Target, Dps (DNA starvation/stationary phase protection protein) from Alphaproteobacteria: MHQTRNTLSANIRAESVDLLNKHLASAIDLHGQLKQAHWNVRGPNFIALHGLFDKCAAEAETYSDLLAERARGLGGEAEGTVQRAAQFSGLLAYPLGVADGQEHVFAVSGALAAFGESAREAIDRAARLGDADTADLFTEISRNVDQQLWLVESHGAPQ

Starting design, a 64-residue minibinder: SHENETPEEREARYKRELKAALKEAAPHLKKEPHSAQIIANAKSPKAGLMLARIFLRLKRLSQQ

Co-folded model of the target and the binder:
């Protein structure tokens, strides 16, 4: 931990930084999975899914920045390399060889749900640590992920 | 309600519910090998149940 005039205790800041870096790893992985889906989707809903997955990928990049910069502001290091993401992401591997839009909708829905559940649990964890601002950050991310999941899952609806 | 459930009882419930969800999903999962692999790769019964429920929701909506 680097020295800072941040008024949270060093123990609280260290715990929050670990929580943030865990989610930074998952957010970097999530971005890659969403770009994979965006590049490879085909089928009846192509235009909608192609555009939606790219928007979701842009939001995951925003999550990475929020998580990384909060970790730095608390005196921690942002651990945002692809190698760290591959090692510490909480997400399952995104399958290669998927072309069908419905398989992409399921895979993306699963990734967003897993990331969103972890972010929601992080709200409670950060609040219990005494870091309300980190809890608020995860609340913002959780709300946005819930909205993205709703948009993606709606492509399972009947035509 | 599950509020008085021990961690061990909750895990057992997740396993039972996952088994039931996979039985219902089986006909659709045979047609979607990547979806089947994603659910099979889940690292806990809780995660598997979440994925299986998402899958079933998508298939029920698409059966119109």
């Amino acid at each position: 931990m680097h020295q800072t005039r941040n008024t949270l205790s060093a123990n609280i800041r260290a715990e929050s930084v670990d929580l943030l870096n865990k989610h930074l790893a998952s957010a970097i992985d999530l971005h890659g999975q969403l770009k994979q889906a965006h590049w490879n989707v085909r089928g009846p809903n192509f235009i909608a899914l192609h555009g939606l997955f790219d928007k979701c990928a842009a939001e995951a990049e925003t999550y990475s920045d929020l998580l990384a910069e909060r970790a730095r502001g608390l005196g921690g290091e942002a651990e945002g390399t692809v190698q760290r993401a591959a090692q510490f992401s909480g997400l399952l591997a995104y399958p290669l060889g998927v072309a069908d839009g419905q398989e992409h909708v399921f895979a993306v829905s699963g990734a967003l749900a897993a990331f969103g559940e972890s972010a929601r649990e992080a709200i409670d964890r950060a609040a219990r640590l005494g870091d309300a601002d980190t809890a608020d950050l995860f609340t913002e991310i959780s709300r946005n992920v819930d909205q993205q999941l709703w948009l993606v899952e709606s492509h399972g609806a009947p035509q | 309600s599950h509020e008085n459930e021990t961690p061990e009882e909750r895990e057992a419930r997740y396993k039972r519910e996952l088994k039931a969800a996979l039985k219902e999903a089986a006909p659709h999962l045979k047609k979607e090998p990547h979806s089947a692999q994603i659910i099979a790769n889940a690292k806990s019964p809780k995660a598997g149940l979440m994925l299986a429920r998402i899958f079933l929701r998508l298939k029920r909506l698409s059966q119109q």

The site spans a target loop from Leu92 to Val98, a helical face from Gln102 to Glu117 centred on Phe106, and the stretch from Glu153 to Pro158. The binder meets it mainly through its second and third helices. Below, residues numbered up to 64 are the binder's, and higher numbers are the target's. All structures and binding outcomes here are predictions, with no measurements behind them.

Q: Glu32 sits against the like-charged Glu103. His34 touches Pro95 and Val98 and hydrogen-bonds to Glu103 and the Leu96 backbone, while Asn41 grazes Leu92. What do p.Glu32Met, p.His34Tyr and p.Asn41Gln do?

A: The variant is predicted to bind better and becomes the working design. Met32 rests against Gln102 and Glu103. Tyr34 adds Gly97, keeping only its backbone hydrogen bond to Glu103, whose bonding with Ser35 increases. Gln41 reaches Leu92 and bonds to the Ala93 backbone. Less charge repulsion and better loop coverage may both help.

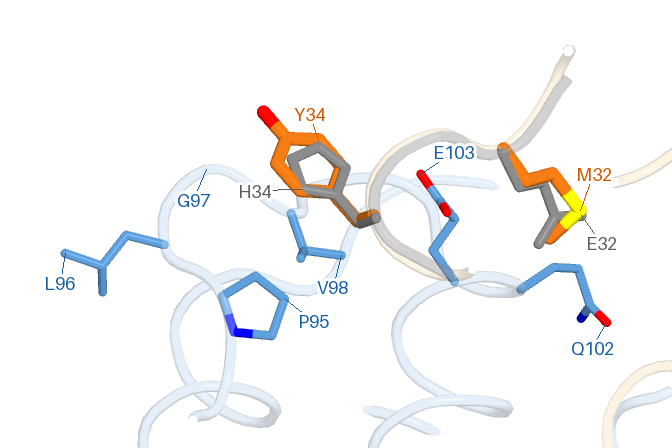
Replacements p.His34Tyr and p.Glu32Met near Pro95, Val98 and Glu103, with old side chains gray, new ones orange and target residues blue. Throughout, dashed lines are the polar contacts of just the one model drawn; only those that persist from model to model count as bonds in the text.

Q: Ile39 and Phe55 lean on Phe106, and Lys46 forms salt bridges with Glu117 and Glu121. How do p.Ile39Val, p.Lys46Tyr and p.Phe55Ile fare?

A: Predicted binding is far worse, with no reliable placement on the target. Smaller side chains may leave Phe106 poorly covered, and tyrosine cannot supply lysine's charge.

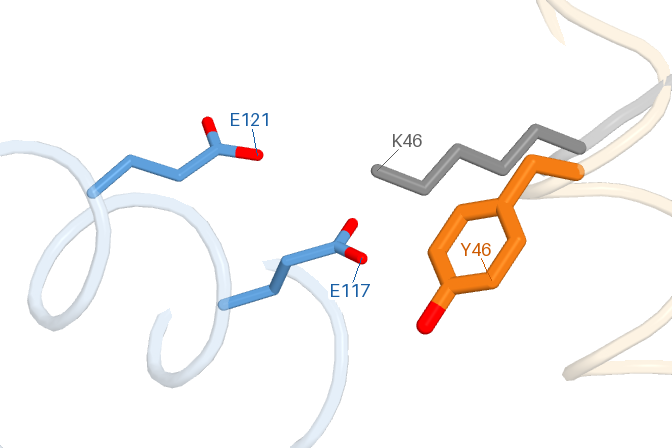
Replacement p.Lys46Tyr beside Glu117 and Glu121.

Q: In the third helix, Leu58 touches Val105, Phe106 and Glu153, while Leu61 and terminal Gln64 skim the region around Pro158. What follows from p.Leu58Gly, p.Leu61Thr and p.Gln64Ile?

A: This design is predicted to bind far worse. Thr61 meets Pro158, but Gly58 and Ile64 make no lasting contact. Glycine probably leaves a gap and loosens the helix.

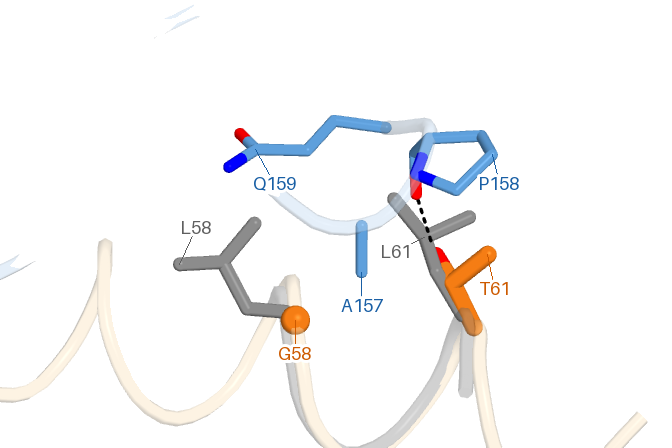
Replacements p.Leu61Thr and p.Leu58Gly with Ala157, Pro158 and Gln159.

Q: Met50 covers Ala113 and Ala114, Leu51 touches Phe106 and Gly110, and Lys59 stays clear of the target. What about p.Met50Phe, p.Leu51Tyr and p.Lys59Arg?

A: The set is predicted to bind better, making it the new working design. Phe50 covers the same alanines, Tyr51 spans Gly110 and Leu92, and Arg59 brushes Pro158. Glycine and alanine leave room that rings may fill well, apparently offsetting the loss of the Lys46–Glu117 salt bridge and Ile54's contact with Ser109.

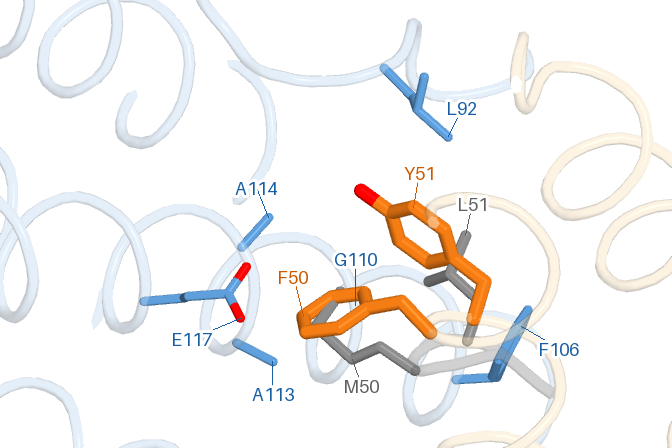
Replacements p.Met50Phe and p.Leu51Tyr near Leu92, Gly110, Ala113 and Ala114.

Q: Pro33, early in the second helix, grazes Glu103, while Ile39 and Phe55 contact Phe106. What happens with p.Pro33Leu, p.Ile39Val and p.Phe55Tyr?

A: The variant is predicted to bind far worse, and its position is uncertain. Proline may help start the helix, and a hydroxyl may be awkward to bury beside Phe106. The valine also recurs from the second trial.

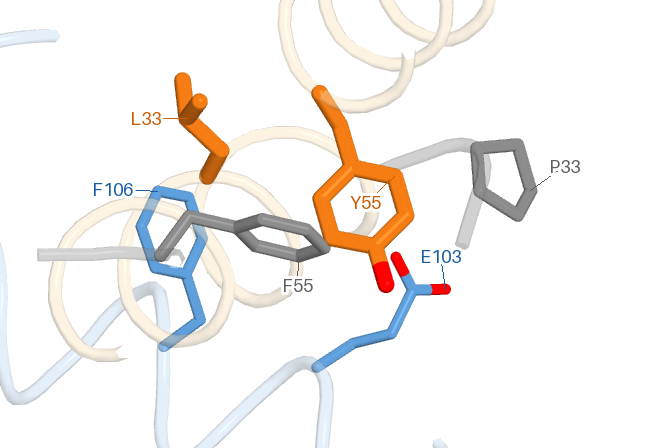
Replacements p.Phe55Tyr and p.Pro33Leu with Glu103 and Phe106.

Q: Ser35 hydrogen-bonds to Glu103 and touches Phe106. Ile38 fits among Pro95, Phe106 and Ala107, and Ser62 meets Ala157. Where do p.Ser35Val, p.Ile38Phe and p.Ser62Ile lead?

A: They lead to far worse predicted binding, without a trustworthy complex. All add bulk where space may be limited, and valine lacks the hydroxyl for bonding to Glu103.

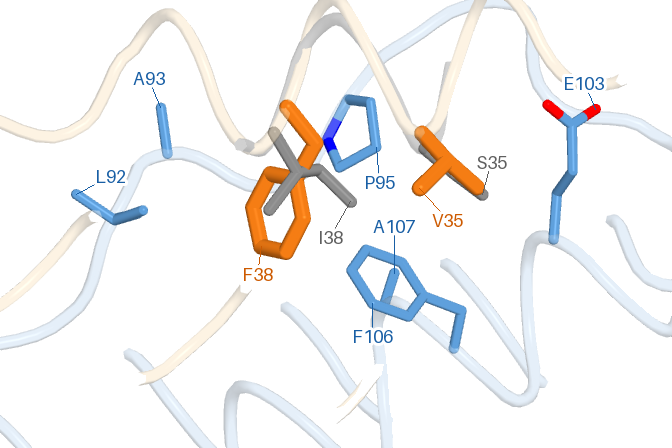
Replacements p.Ile38Phe and p.Ser35Val near Pro95, Glu103, Phe106 and Ala107.

Q: Pro33 skims Glu103, Phe55 meets Phe106, and Leu58 touches Val105, Phe106, Glu153 and Gly156. What is the effect of p.Pro33Ile, p.Phe55Leu and p.Leu58Val?

A: The design is predicted to bind far worse and finds no dependable seat. Hydrophobicity alone seems insufficient: leucine lacks the ring, and valine may be too short.

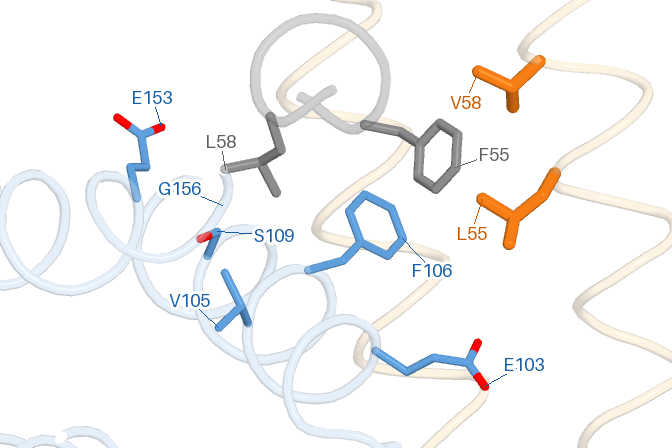
Replacements p.Leu58Val and p.Phe55Leu with Val105, Phe106 and Glu153.

Q: Loop residue Ser44 makes no regular contact, Phe50 covers Ala113 and Ala114, and Leu61 touches Glu153. How do p.Ser44Thr, p.Phe50Leu and p.Leu61Ala compare?

A: Predicted binding is about the same, so the working design stays. Thr44 remains free, Leu50 covers both alanines and Ala61 brushes Pro158. Ile38 takes over Gln41's contact with Leu92, Tyr51 reaches Phe106, and Lys46 pairs with Glu121. A ring at position 50 therefore seems optional.

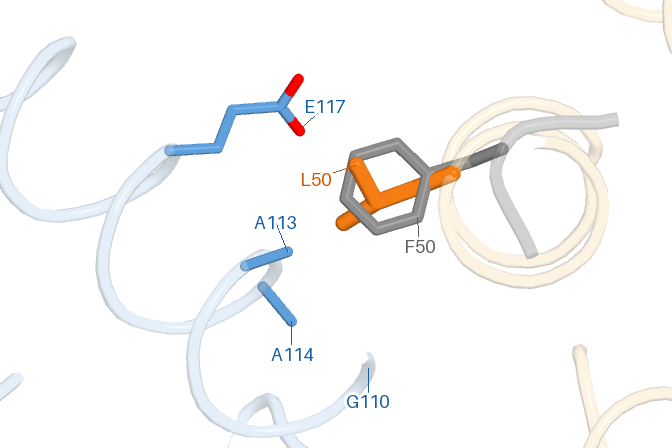
Replacement p.Phe50Leu over Ala113 and Ala114.

Q: Gln37 just reaches Pro95, Phe50 lies over Ala113 and Ala114, and Ser62 rests on Ala157. What comes of p.Gln37Asn, p.Phe50Met and p.Ser62Tyr?

A: This combination is predicted to bind far worse, with no clear docking arrangement. Methionine served at position 50 earlier, so suspicion falls more on bulky Tyr62 or on asparagine's weak helix preference.

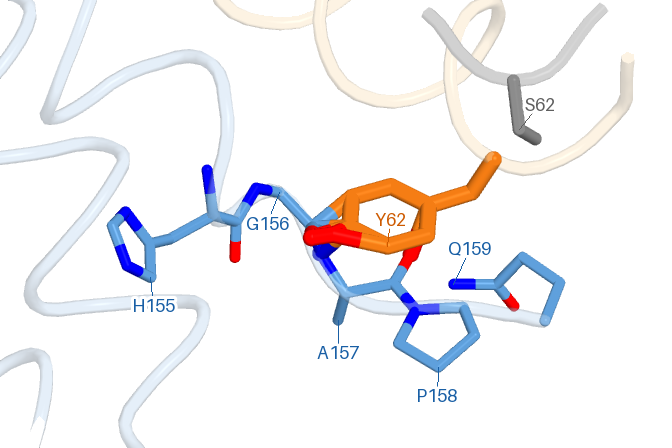
Replacement p.Ser62Tyr near Gly156, Ala157 and Pro158.

Q: Gln41 touches Leu92 and bonds to the Ala93 backbone, Phe50 covers Ala113 and Ala114, and Arg57 forms a salt bridge with Glu153. What do p.Gln41Ala, p.Phe50Ile and p.Arg57Ser change?

A: The variant is predicted to bind worse. Ala41 and Ser57 lose touch with the target, while Ile50 keeps the alanines and adds Glu117. Ile38 and Ala42 reach Leu92, and Lys46 pairs with Glu121, but these gains apparently cannot cover the lost polar links.

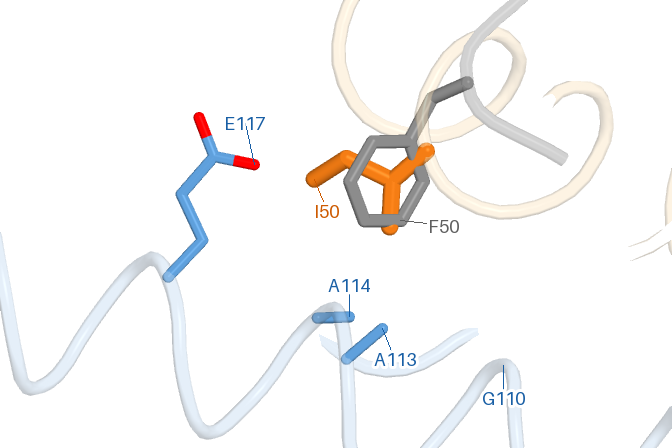
Replacement p.Phe50Ile with Ala113, Ala114 and Glu117.

Q: Tyr34 lies along Pro95, Gly97, Val98 and Glu103. Ile38 touches Pro95, Phe106 and Ala107, and Ile54 also meets Phe106. How do p.Tyr34Thr, p.Ile38Met and p.Ile54Arg perform?

A: Together they are predicted to bind far worse. Thr34 gains a hydrogen bond to Glu103 but loses Gly97. Met38 trades Phe106 for Leu92, and Arg54 leaves Phe106 for Ala113 and a salt bridge with Glu153. Gln41's fit against the loop also loosens. The new polar links probably cannot repay uncovering Phe106.

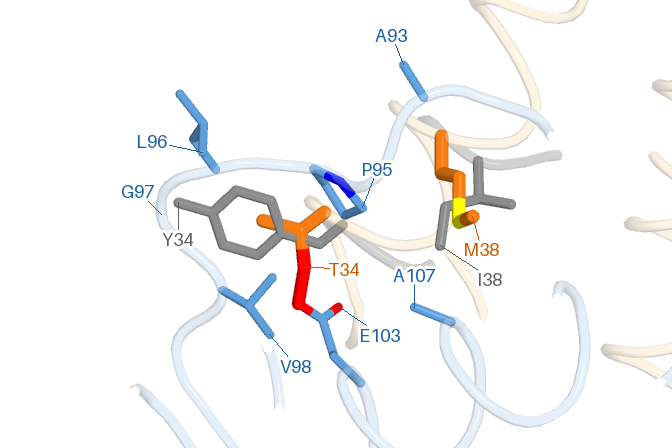
Replacements p.Tyr34Thr and p.Ile38Met near Pro95, Val98, Glu103 and Ala107.

Q: Tyr34 covers the loop around Pro95, Phe50 covers Ala113 and Ala114, and Phe55 meets Phe106. What results from p.Tyr34Trp, p.Phe50Tyr and p.Phe55Tyr?

A: Far worse binding is predicted, and the complex is poorly defined. All remain aromatic, but tryptophan may crowd the loop, and the added hydroxyls may lack partners.

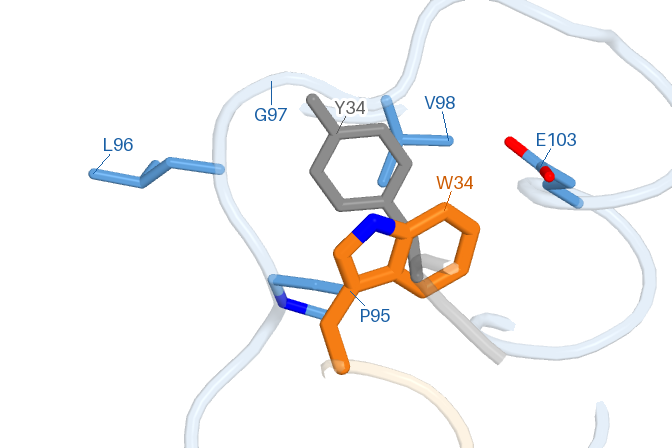
Replacement p.Tyr34Trp with Pro95, Gly97, Val98 and Glu103.

Q: Tyr34 touches the loop and Glu103, Ile54 leans on Phe106, and Arg59 brushes Pro158. What happens after p.Tyr34Glu, p.Ile54Leu and p.Arg59Ile?

A: The design is predicted to bind far worse, lacking any convincing orientation. Glu34 would put a negative charge beside Glu103, a plausible cause, though the other replacements may contribute.

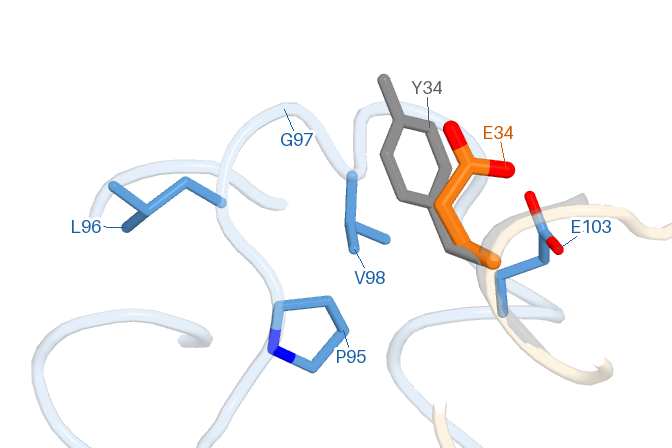
Replacement p.Tyr34Glu near Pro95, Val98 and Glu103.

Q: Pro33 grazes Glu103, Ser35 bonds to it and touches Phe106, and Arg59 skims Pro158. How do p.Pro33Tyr, p.Ser35Ala and p.Arg59Ala turn out?

A: Predicted binding is far worse, and no placement is credible. Alanine adds no bulk at position 35, so the missing hydroxyl may matter, as may the lost proline.

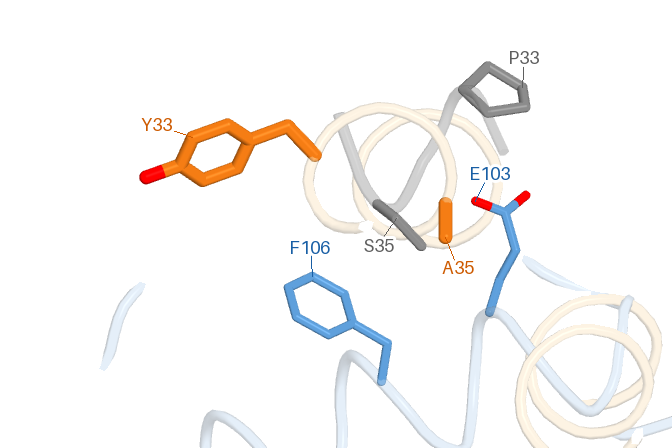
Replacements p.Ser35Ala and p.Pro33Tyr with Glu103 and Phe106.

Q: Ile38 sits among Pro95, Phe106 and Ala107, Ile39 touches Phe106, and Arg59 just reaches Pro158. What about p.Ile38Glu, p.Ile39Gln and p.Arg59Glu?

A: The variant is predicted to bind far worse, with no settled binding mode. Burying a charge and an amide against this nonpolar patch would likely cost them their water without supplying new partners.

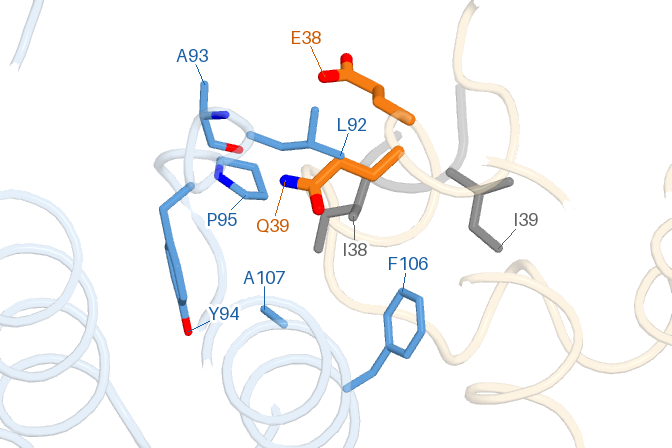
Replacements p.Ile38Glu and p.Ile39Gln near Pro95, Phe106 and Ala107.

Q: Pro33 skims Glu103, Leu61 touches Glu153, and Ser62 meets Ala157. What follows from p.Pro33Asn, p.Leu61Tyr and p.Ser62Val?

A: These are predicted to bind far worse, leaving the binder's location in doubt. Crowding at the end of the third helix or losing the proline could be responsible.

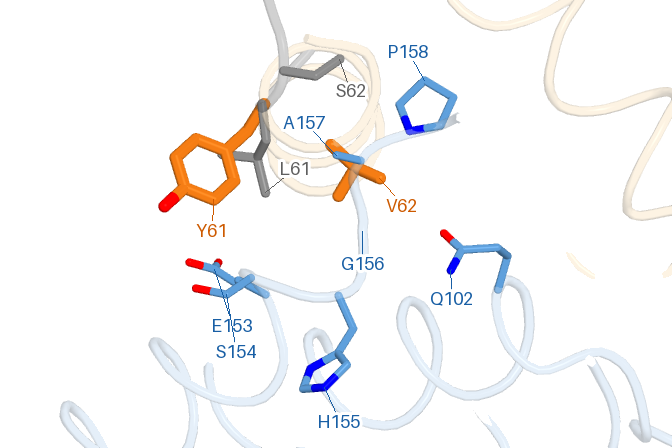
Replacements p.Leu61Tyr and p.Ser62Val with Glu153, Gly156, Ala157 and Pro158.

Q: Ala47 makes no regular contact, Leu58 touches Val105, Phe106, Glu153 and Gly156, and Arg59 brushes Pro158. What do p.Ala47Glu, p.Leu58Gln and p.Arg59Ile do?

A: This variant is predicted to bind better and takes over as the working design. Gln58 still touches Val105 and Phe106, and now hydrogen-bonds to the Gln102 side chain and the backbones of Gln102 and Phe106. Glu47 only grazes Leu92 and Ile59 stays clear, so glutamine, combining reach with polar bonds, is the likeliest contributor, though it is not tested alone.

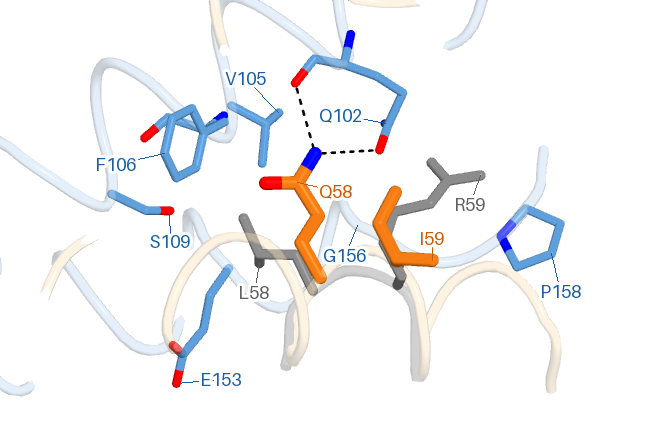
Replacements p.Leu58Gln and p.Arg59Ile near Gln102, Val105 and Phe106.

The best design overall combines the first, fourth and seventeenth trials. It has a confidently modelled interface and is predicted to bind far better than the start.

Final sequence: SHENETPEEREARYKRELKAALKEAAPHLKKMPYSAQIIAQAKSPKEGLFYARIFLRQIRLSQQ

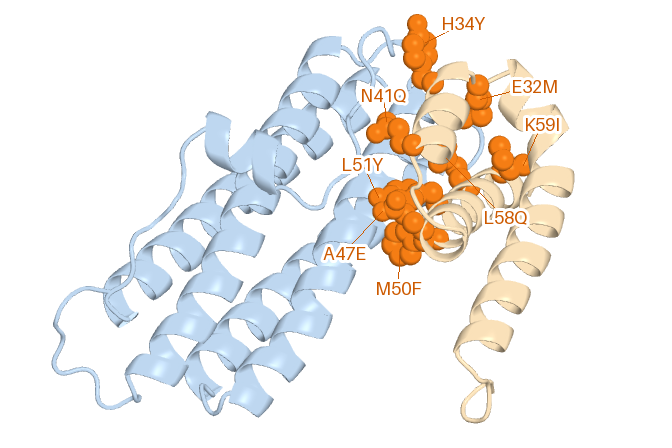
The final complex, with the target pale blue, the binder pale orange and side chains that differ from the start as orange spheres.

Since every trial changes several residues, lessons about single positions remain inferences. The predictions favor a nonpolar cluster of Ile38, Ile39, Ile54 and Phe55 around the target's Phe106, with Gln58 bonding at its edge. Near Glu103 they favor uncharged Met32 and the hydroxyl of Ser35. Tyr34 and Gln41 hold the target loop, Tyr51 spans Leu92 and Gly110, and Arg57 pairs with Glu153. Position 50 suits a sizeable hydrophobic side chain, such as phenylalanine or leucine, over Ala113 and Ala114.

The predictions disfavor acidic residues near Glu103, shrinking or charging the cluster around Phe106, and shortening position 58. They also favor keeping Pro33 and a small Ser62, since every trial that replaces either is predicted to bind far worse.